# Side-chain changes in a nanobody directed at an HNH motif protein

The target is the HNH endonuclease signature motif containing protein from Candidatus Binatus sp.

Target sequence: MAYEYPFASVGEQLKLSVWAKGEIALGYNPIFYRRDAFGAWMQYSAHANTSSHFGWEIGHIKPVEQGGSDELSNLQPLQWRNNRIRTAPQP

Starting nanobody, numbered sequentially along the chain: DVQLQESGGGLVQAGGSLRLSCAASGSISSIDDMGWWRQAPGKEREFVARIEIIGFTGLADSVKGRFTISIDSAENTLALQMNRLKPEDTAVYYCFAFKGKVYWGQGTQVTVSS

In silico complex, binder last:
């Protein structure tokens, strides 16, 4: 389950703070486009949009099951497919 | 469903090279993302490399400049070229694919002797 706040302004501030941790790519406006920790492109306006190839979510740097916190210092923007891949059980 | 089978693992001396392959059932062009994660004994699994069907790639910092990921559409395989191998690259390497959900291979052992 994604960590989302119930209020739009609080949720927007957290979303912007997390987005700012994404990698800046030369030649692209970092307000609109950044890369996640796995090198995948994200579009800011596509937050939580799993119908977009560039959809992204707030994920943990250290997974919660490994003791990771919900503090901003442990949050990162992830393209939504990478968030699924990194948390999926292995065989 | 996508079935994945890794091959190409083995024992190699430090400084050497290996090429891992991951064969996929069905057309690889229908898979959004593929890549590799690895797990060494006693350690958490870690990201190695990924490639999107639209051409974007990503590599872990620890392998950047040494590993190259590619898709061979004619062979319907994903490849990981591993050069200048180090003992710390020793791990089981798992292929993954994303097509609606995540699929994993069974893993292939890579052992780098010093």
């Amino acid at each position: 389950m994604a960590y989302e706040y119930p209020f739009a302004s609080v949720g927007e501030q957290l979303k912007l703070s997390v987005w700012a941790k994404g990698e800046i790519a030369l030649g692209y406006n970092p307000i609109f486009y950044r890369r996640d920790a796995f090198g995948a492109w994200m579009q800011y306006s596509a937050h939580a949009n799993t119908s977009s190839h560039f959809g992204w979510e707030i994920g943990h740097i250290k997974p919660v099951e490994q003791g990771g916190s919900d503090e901003l210092s442990n949050l990162q923007p992830l393209q939504w497919r990478n968030n699924r891949i990194r948390t999926a059980p292995q065989p | 469903d996508v079935q994945l089978q890794e091959s190409g693992g083995g024992l190699v001396q430090a400084g050497g090279s290996l090429r891992l392959s991951c064969a996929a059932s069905g057309s690889i062009s229908s898979i959004d993302d593929m890549g590799w994660w690895r797990q060494a004994p006693g350690k958490e699994r870690e990201f190695v490399a990924r490639i999107e069907i639209i051409g974007f790639t990503g590599l872990a910092d620890s392998v950047k400049g040494r590993f190259t990921i590619s898709i061979d559409s004619a062979e319907n395989t994903l490849a990981l070229q591993m050069n200048r191998l180090k003992p710390e690259d020793t791990a089981v390497y798992y292929c993954f694919a994303f097509k609606g959900k995540v699929y994993w291979g069974q893993g292939t052992q890579v052992t780098v002797s010093s």

All structures and binding effects are predictions from modelled interfaces, and none is measured.

## CDR2 and the CDR3 face

With E52R in the binder's CDR2, predicted binding deteriorates sharply versus the parent sequence, the best design so far, which is replaced only when a variant improves on it. E52 forms a hydrogen bond with target H53 and a salt bridge with target R81. The variant cannot be placed reliably on the target, plausibly because the new positive charge repels R81.

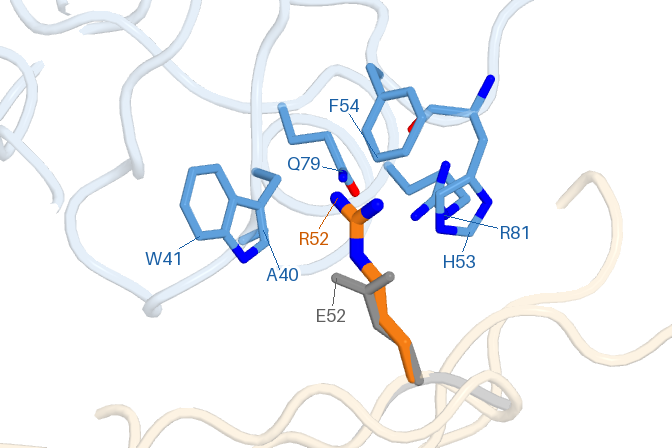
E52R laid onto the parent's pose, with the old side chain gray, the new one orange and target residues, including H53 and R81, blue. In every panel, a dashed line is a polar contact in that particular model; the text follows the consensus of the predictions, so the two can differ.

Against the parent sequence, V102W in CDR3 is computed to be far worse. The valine fits against target R84, I85 and A88, whereas the variant has no dependable binding geometry. The indole ring is probably too bulky for this site.

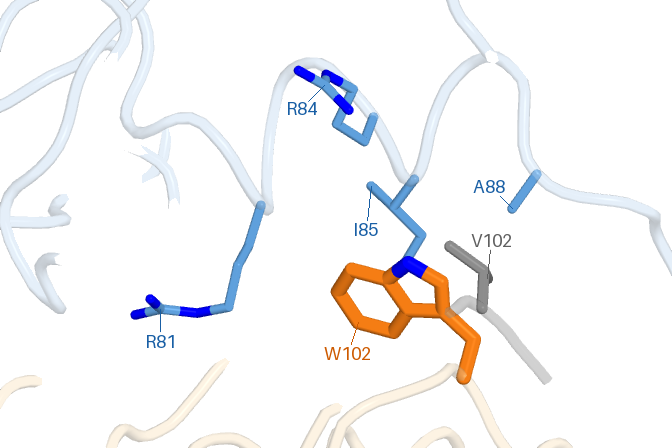
V102W with target R81, R84, I85 and A88.

If R50N is made in CDR2, the parent is expected to be much the better binder. R50 lies against target F38 and A40 and hydrogen-bonds to N82, despite being near the like charge of R81. The variant's placement is uncertain, and asparagine may be too short to replace these contacts.

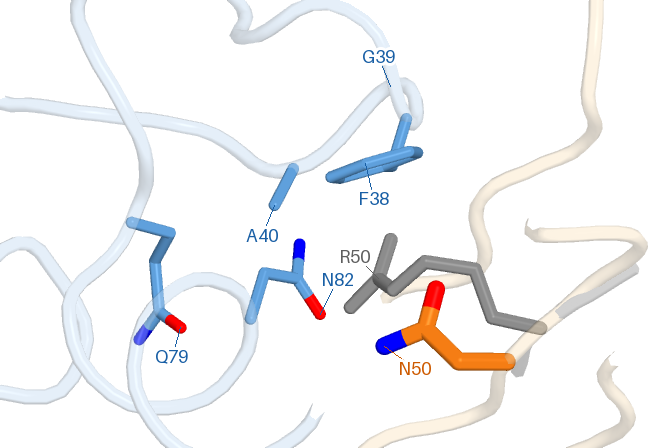
R50N with target F38, A40 and N82.

T57R in CDR2 seems binding-neutral in the prediction and is not kept. Both residues hydrogen-bond to target R35 through the binder's backbone, which likely explains why the side chain matters little.

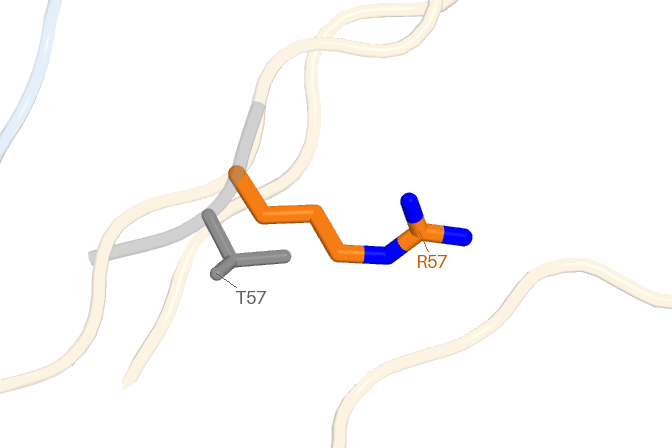
T57R, with no target residue near enough to be drawn.

With R50E, predicted binding falls far below that of the parent. Glutamate removes the positive charge near target R81, yet no credible complex emerges. Arginine's reach to target F38, A40 and N82 appears to outweigh any repulsion it suffers.

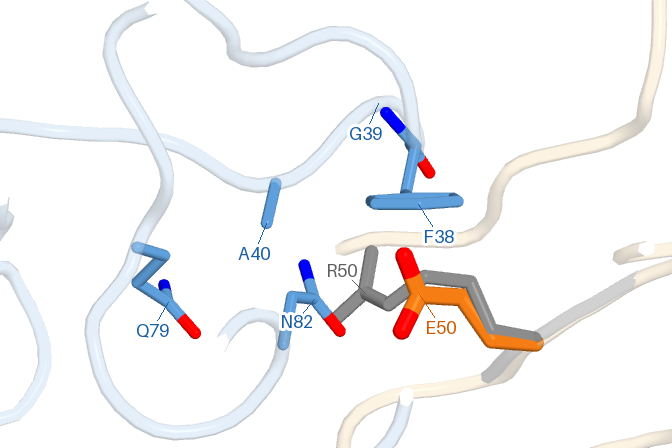
R50E laid onto the parent's pose, with target F38, A40 and N82.

Relative to the parent, F96Q in CDR3 is computed to be worse. F96 makes a nonpolar contact with target I85, and the variant's binding mode is unresolved. A polar amide is presumably a poor partner for that aliphatic side chain.

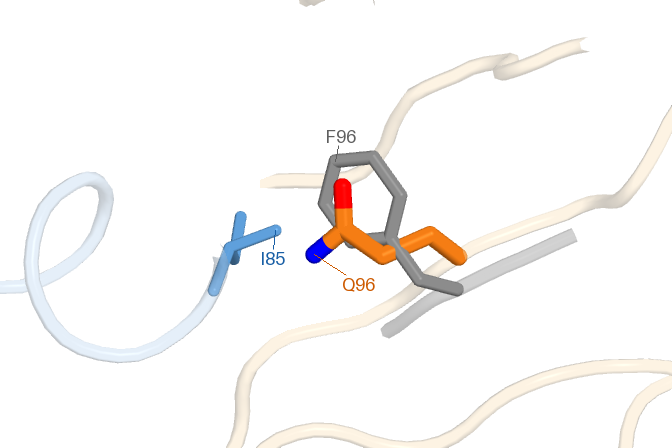
F96Q with target I85.

If CDR3 takes F98L, the parent is expected to remain the stronger binder by far. The F98 ring spans W80, R81, R84 and I85 on a target helix, and the variant cannot be positioned with confidence. Leucine is also hydrophobic, so the ring's size and flat shape seem to matter.

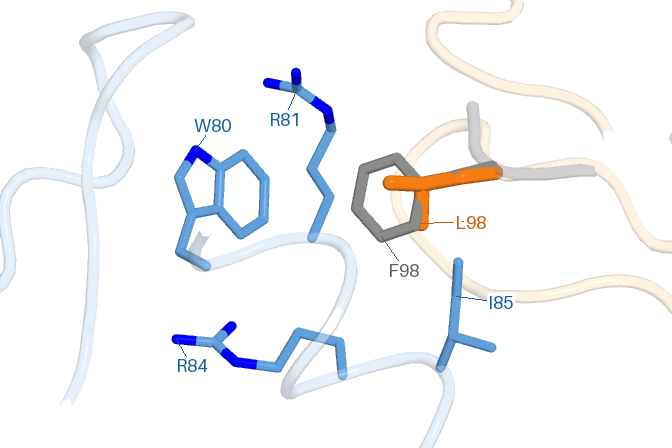
F98L with target W80, R81, R84 and I85.

## CDR2 beside target H53

I54L seems to help predicted binding, and this variant becomes the parent sequence. Both isomers rest on target H53, while binder E52 loses its salt bridge to target R81. The contacts do not explain the gain, although moving the side-chain branch away from the backbone may ease the loop's fit.

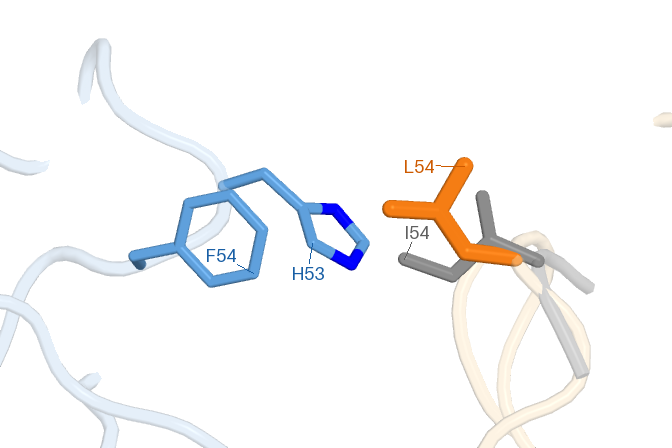
I54L with target H53 and F54.

With E52D, predicted binding improves over the new parent, and the change is carried forward alongside I54L. Aspartate keeps the hydrogen bond to target H53 and also lies snugly against it, which glutamate no longer does in the I54L background. The shorter side chain may fit better while preserving a negative charge near target R81.

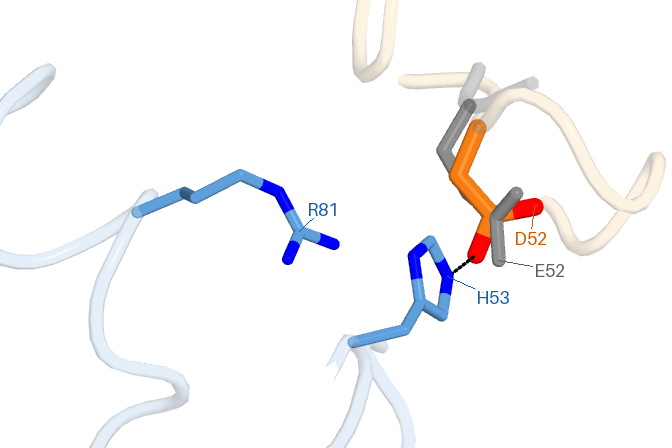
E52D with target H53 and R81.

## CDR1 and CDR3 along the target helix

Compared with the parent, D32S in CDR1 is computed to be far worse. D32 only grazes target H53 and R81, whereas serine gains a hydrogen bond to R81. Elsewhere, binder W104 loses contact with target I85, and binder R50 is no longer close to R81. The new bond may not compensate for the lost negative charge and the altered packing.

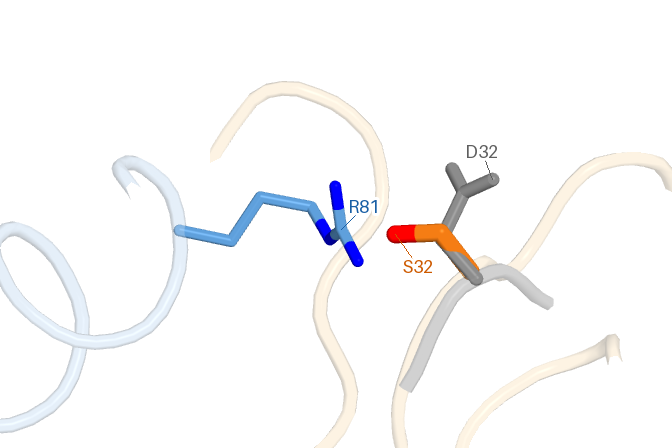
D32S with target R81.

If D33L is made in CDR1, the parent is expected to bind far better than the variant. D33 sits against target R81 and forms a salt bridge with it. Leucine cannot supply that charge pairing, which may be why no reliable arrangement of the two chains is found.

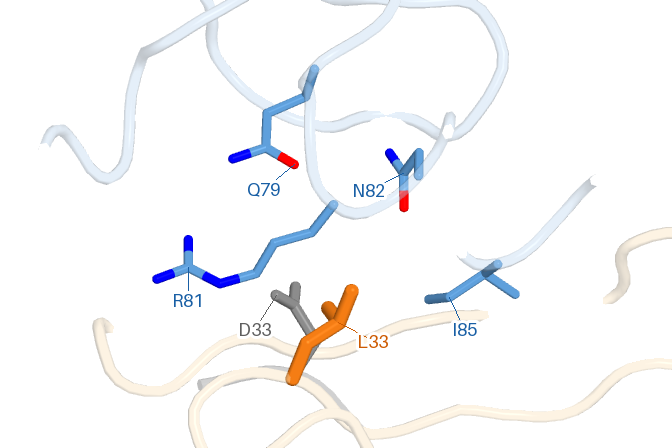
D33L with target Q79, R81, N82 and I85.

F96L appears neutral for predicted binding and is not adopted. Leucine keeps the contact with target I85, and binder W37 now touches I85 too. Binder R45 and Y94 lose interactions with target Q90, as does V102 with target R84. Given the result with glutamine, position 96 seems to need nonpolar character more than an aromatic ring.

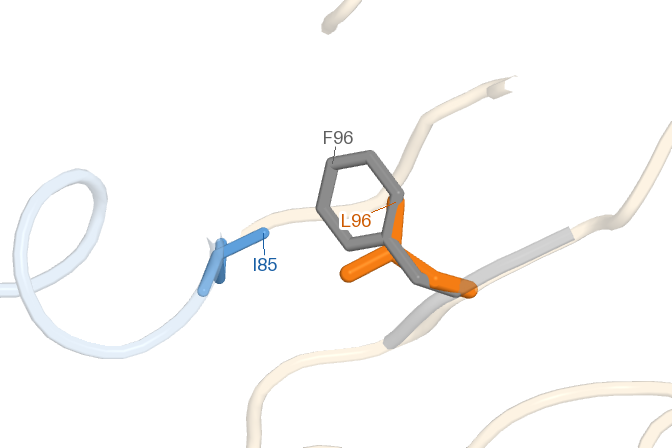
F96L with target I85.

With D33V, modelled binding deteriorates greatly versus the parent. Valine touches target R81 and I85 but gives up the salt bridge, and neighbouring binder D32 pairs with R81 instead. Binder R50 gains a hydrogen bond to target N82, while R45 loses its bond to target Q90 and V102 its contact with target R84. A salt bridge from position 32 apparently cannot stand in for one from position 33.

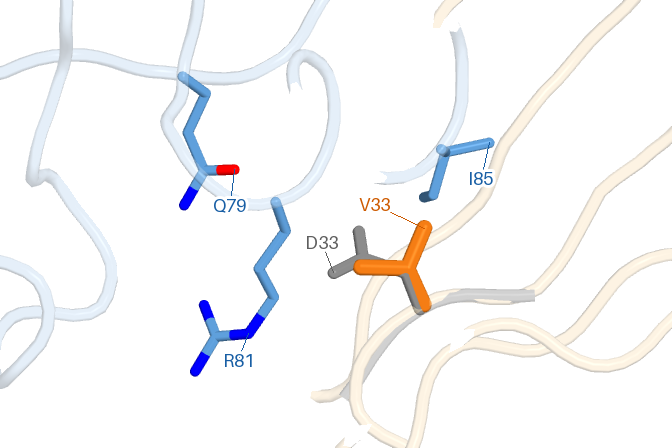
D33V with target Q79, R81 and I85.

Set against the parent, F96I is computed to be about equivalent, so F96 stays. Isoleucine retains the contact with target I85, which gains binder W37 as a neighbour and loses W104. Binder R45 and Y94 again give up interactions with target Q90. The result supports the view that several hydrophobic shapes can serve here.

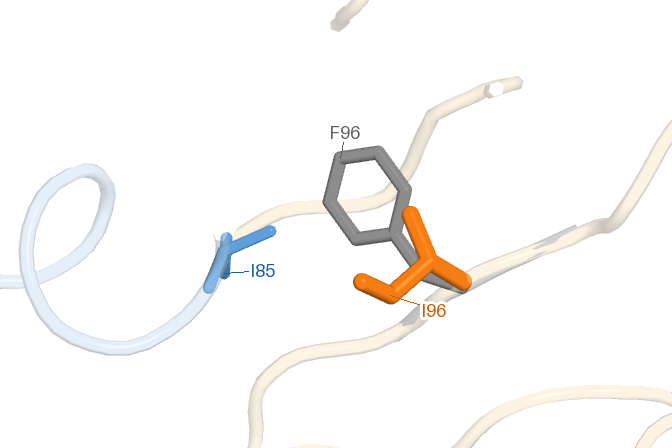
F96I with target I85.

## CDR2 against target F38 to W41

If R50V is introduced, the parent is expected to be the better binder by a wide margin. In this parent, R50 contacts target F38 and A40 and hydrogen-bonds to the backbone of G39. The variant has no well-defined placement. Like asparagine and glutamate, valine probably lacks the required combination of length and a hydrogen-bond donor at the tip.

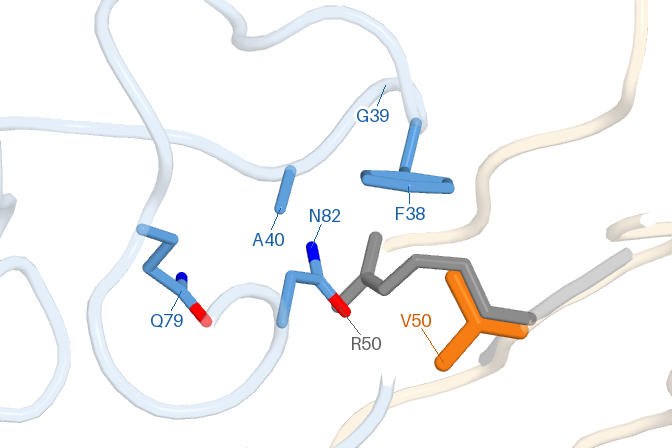
R50V with target F38, G39 and A40.

F56I seems to leave predicted binding about the same and is not retained. Isoleucine takes over the ring's contact with target W41, and binder D32 gains contact with target R81. Pairing two aromatic rings therefore appears unnecessary at this site.

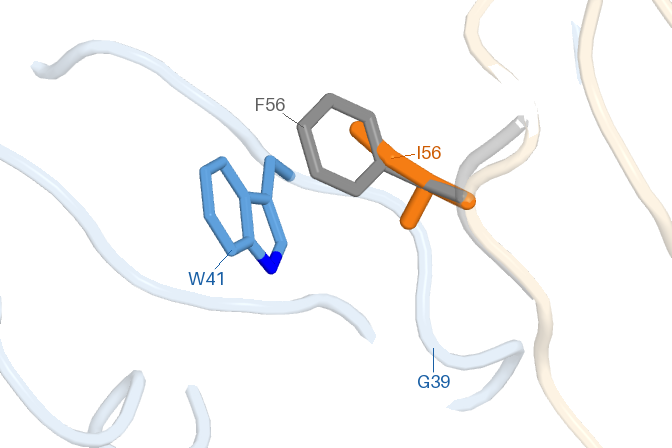
F56I with target G39 and W41.

With F56V, predicted binding holds steady, and the parent is unchanged. The smaller valine still reaches target W41, and binder D32 again settles against target R81. A modest nonpolar surface seems sufficient.

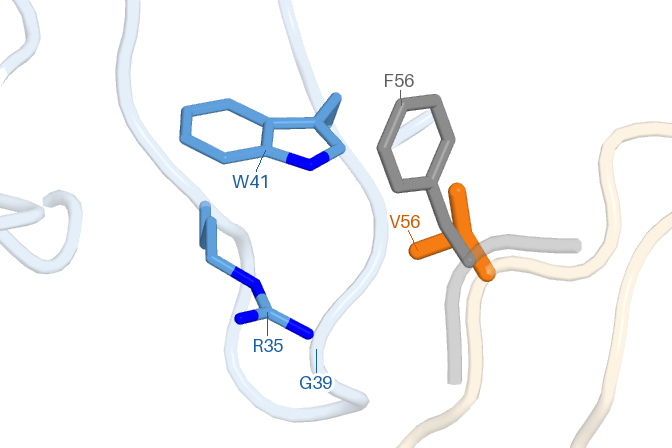
F56V with target R35, G39 and W41.

## Around target R81 and I85

Against the parent, D33I is computed to be far worse. Isoleucine contacts target R81 and I85, and the salt bridge passes to binder D32, as it does with valine. Binder L54 loses contact with target F54, and V102 with target R84. All three aliphatic replacements suggest that nonpolar contact cannot make up for the carboxylate at position 33.

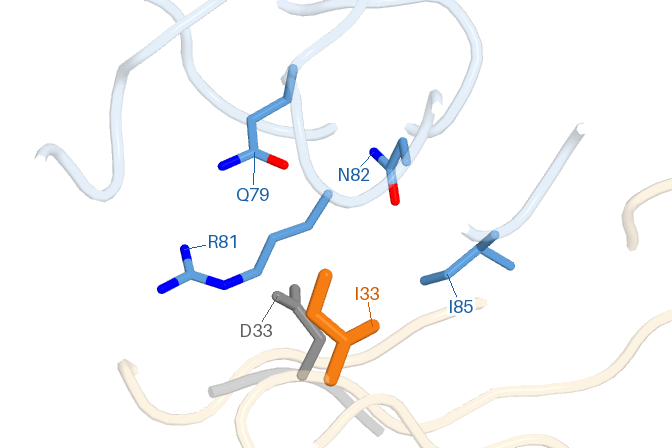
D33I with target Q79, R81, N82 and I85.

If F98N is made, the parent is expected to outperform the variant greatly as a binder. A small polar amide replaces the ring that covers target W80, R81, R84 and I85, and the modelled complex is too uncertain to assign new contacts. As with leucine, the loss of a broad aromatic surface is a likely cause.

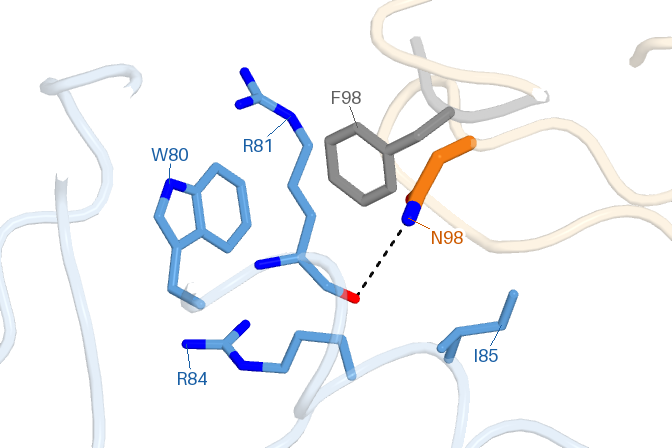
F98N with target W80, R81, R84 and I85.

## The interface as a whole

The best design carries I54L and E52D. Its interface is modelled with confidence, and it is predicted to bind far better than the starting nanobody.

Final sequence: DVQLQESGGGLVQAGGSLRLSCAASGSISSIDDMGWWRQAPGKEREFVARIDILGFTGLADSVKGRFTISIDSAENTLALQMNRLKPEDTAVYYCFAFKGKVYWGQGTQVTVSS

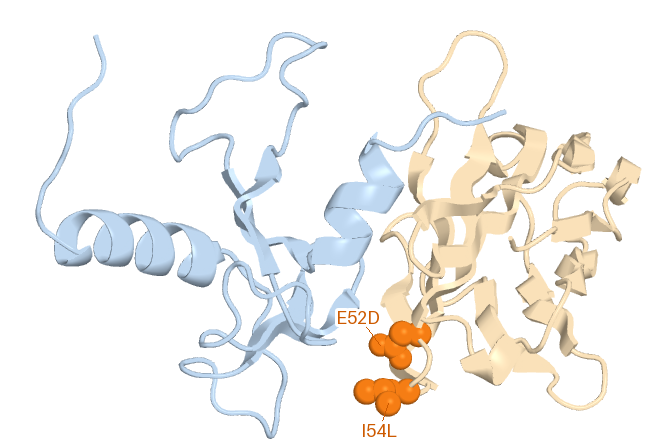
The final complex, with the target pale blue, the binder pale orange and the side chains changed by E52D and I54L as orange spheres.

The predictions favor a binder that meets the target helix with both negative charge and hydrophobic surface. Binder D33 pairs with target R81, and aspartate is also preferred to serine at position 32, despite little direct contact. Binder F98 supplies a broad ring, position 102 prefers compact valine to tryptophan, and position 96 accepts phenylalanine, leucine or isoleucine against target I85. Framework residues W37, R45, F47, Y94 and W104 add contacts around target F38 and I85 to P91, although their preferences are untested.

In CDR2, the predictions favor arginine at position 50, reaching target F38 to A40, with aspartate at 52 and leucine at 54 beside target H53. Position 56 tolerates smaller hydrophobic residues, and position 57, which bonds through its backbone, tolerates arginine. The changes they disfavor are a positive charge at 52, a shorter side chain at 50, loss of the acid at 32 or 33, a polar amide at 96, loss of the ring at 98 and a bulky ring at 102.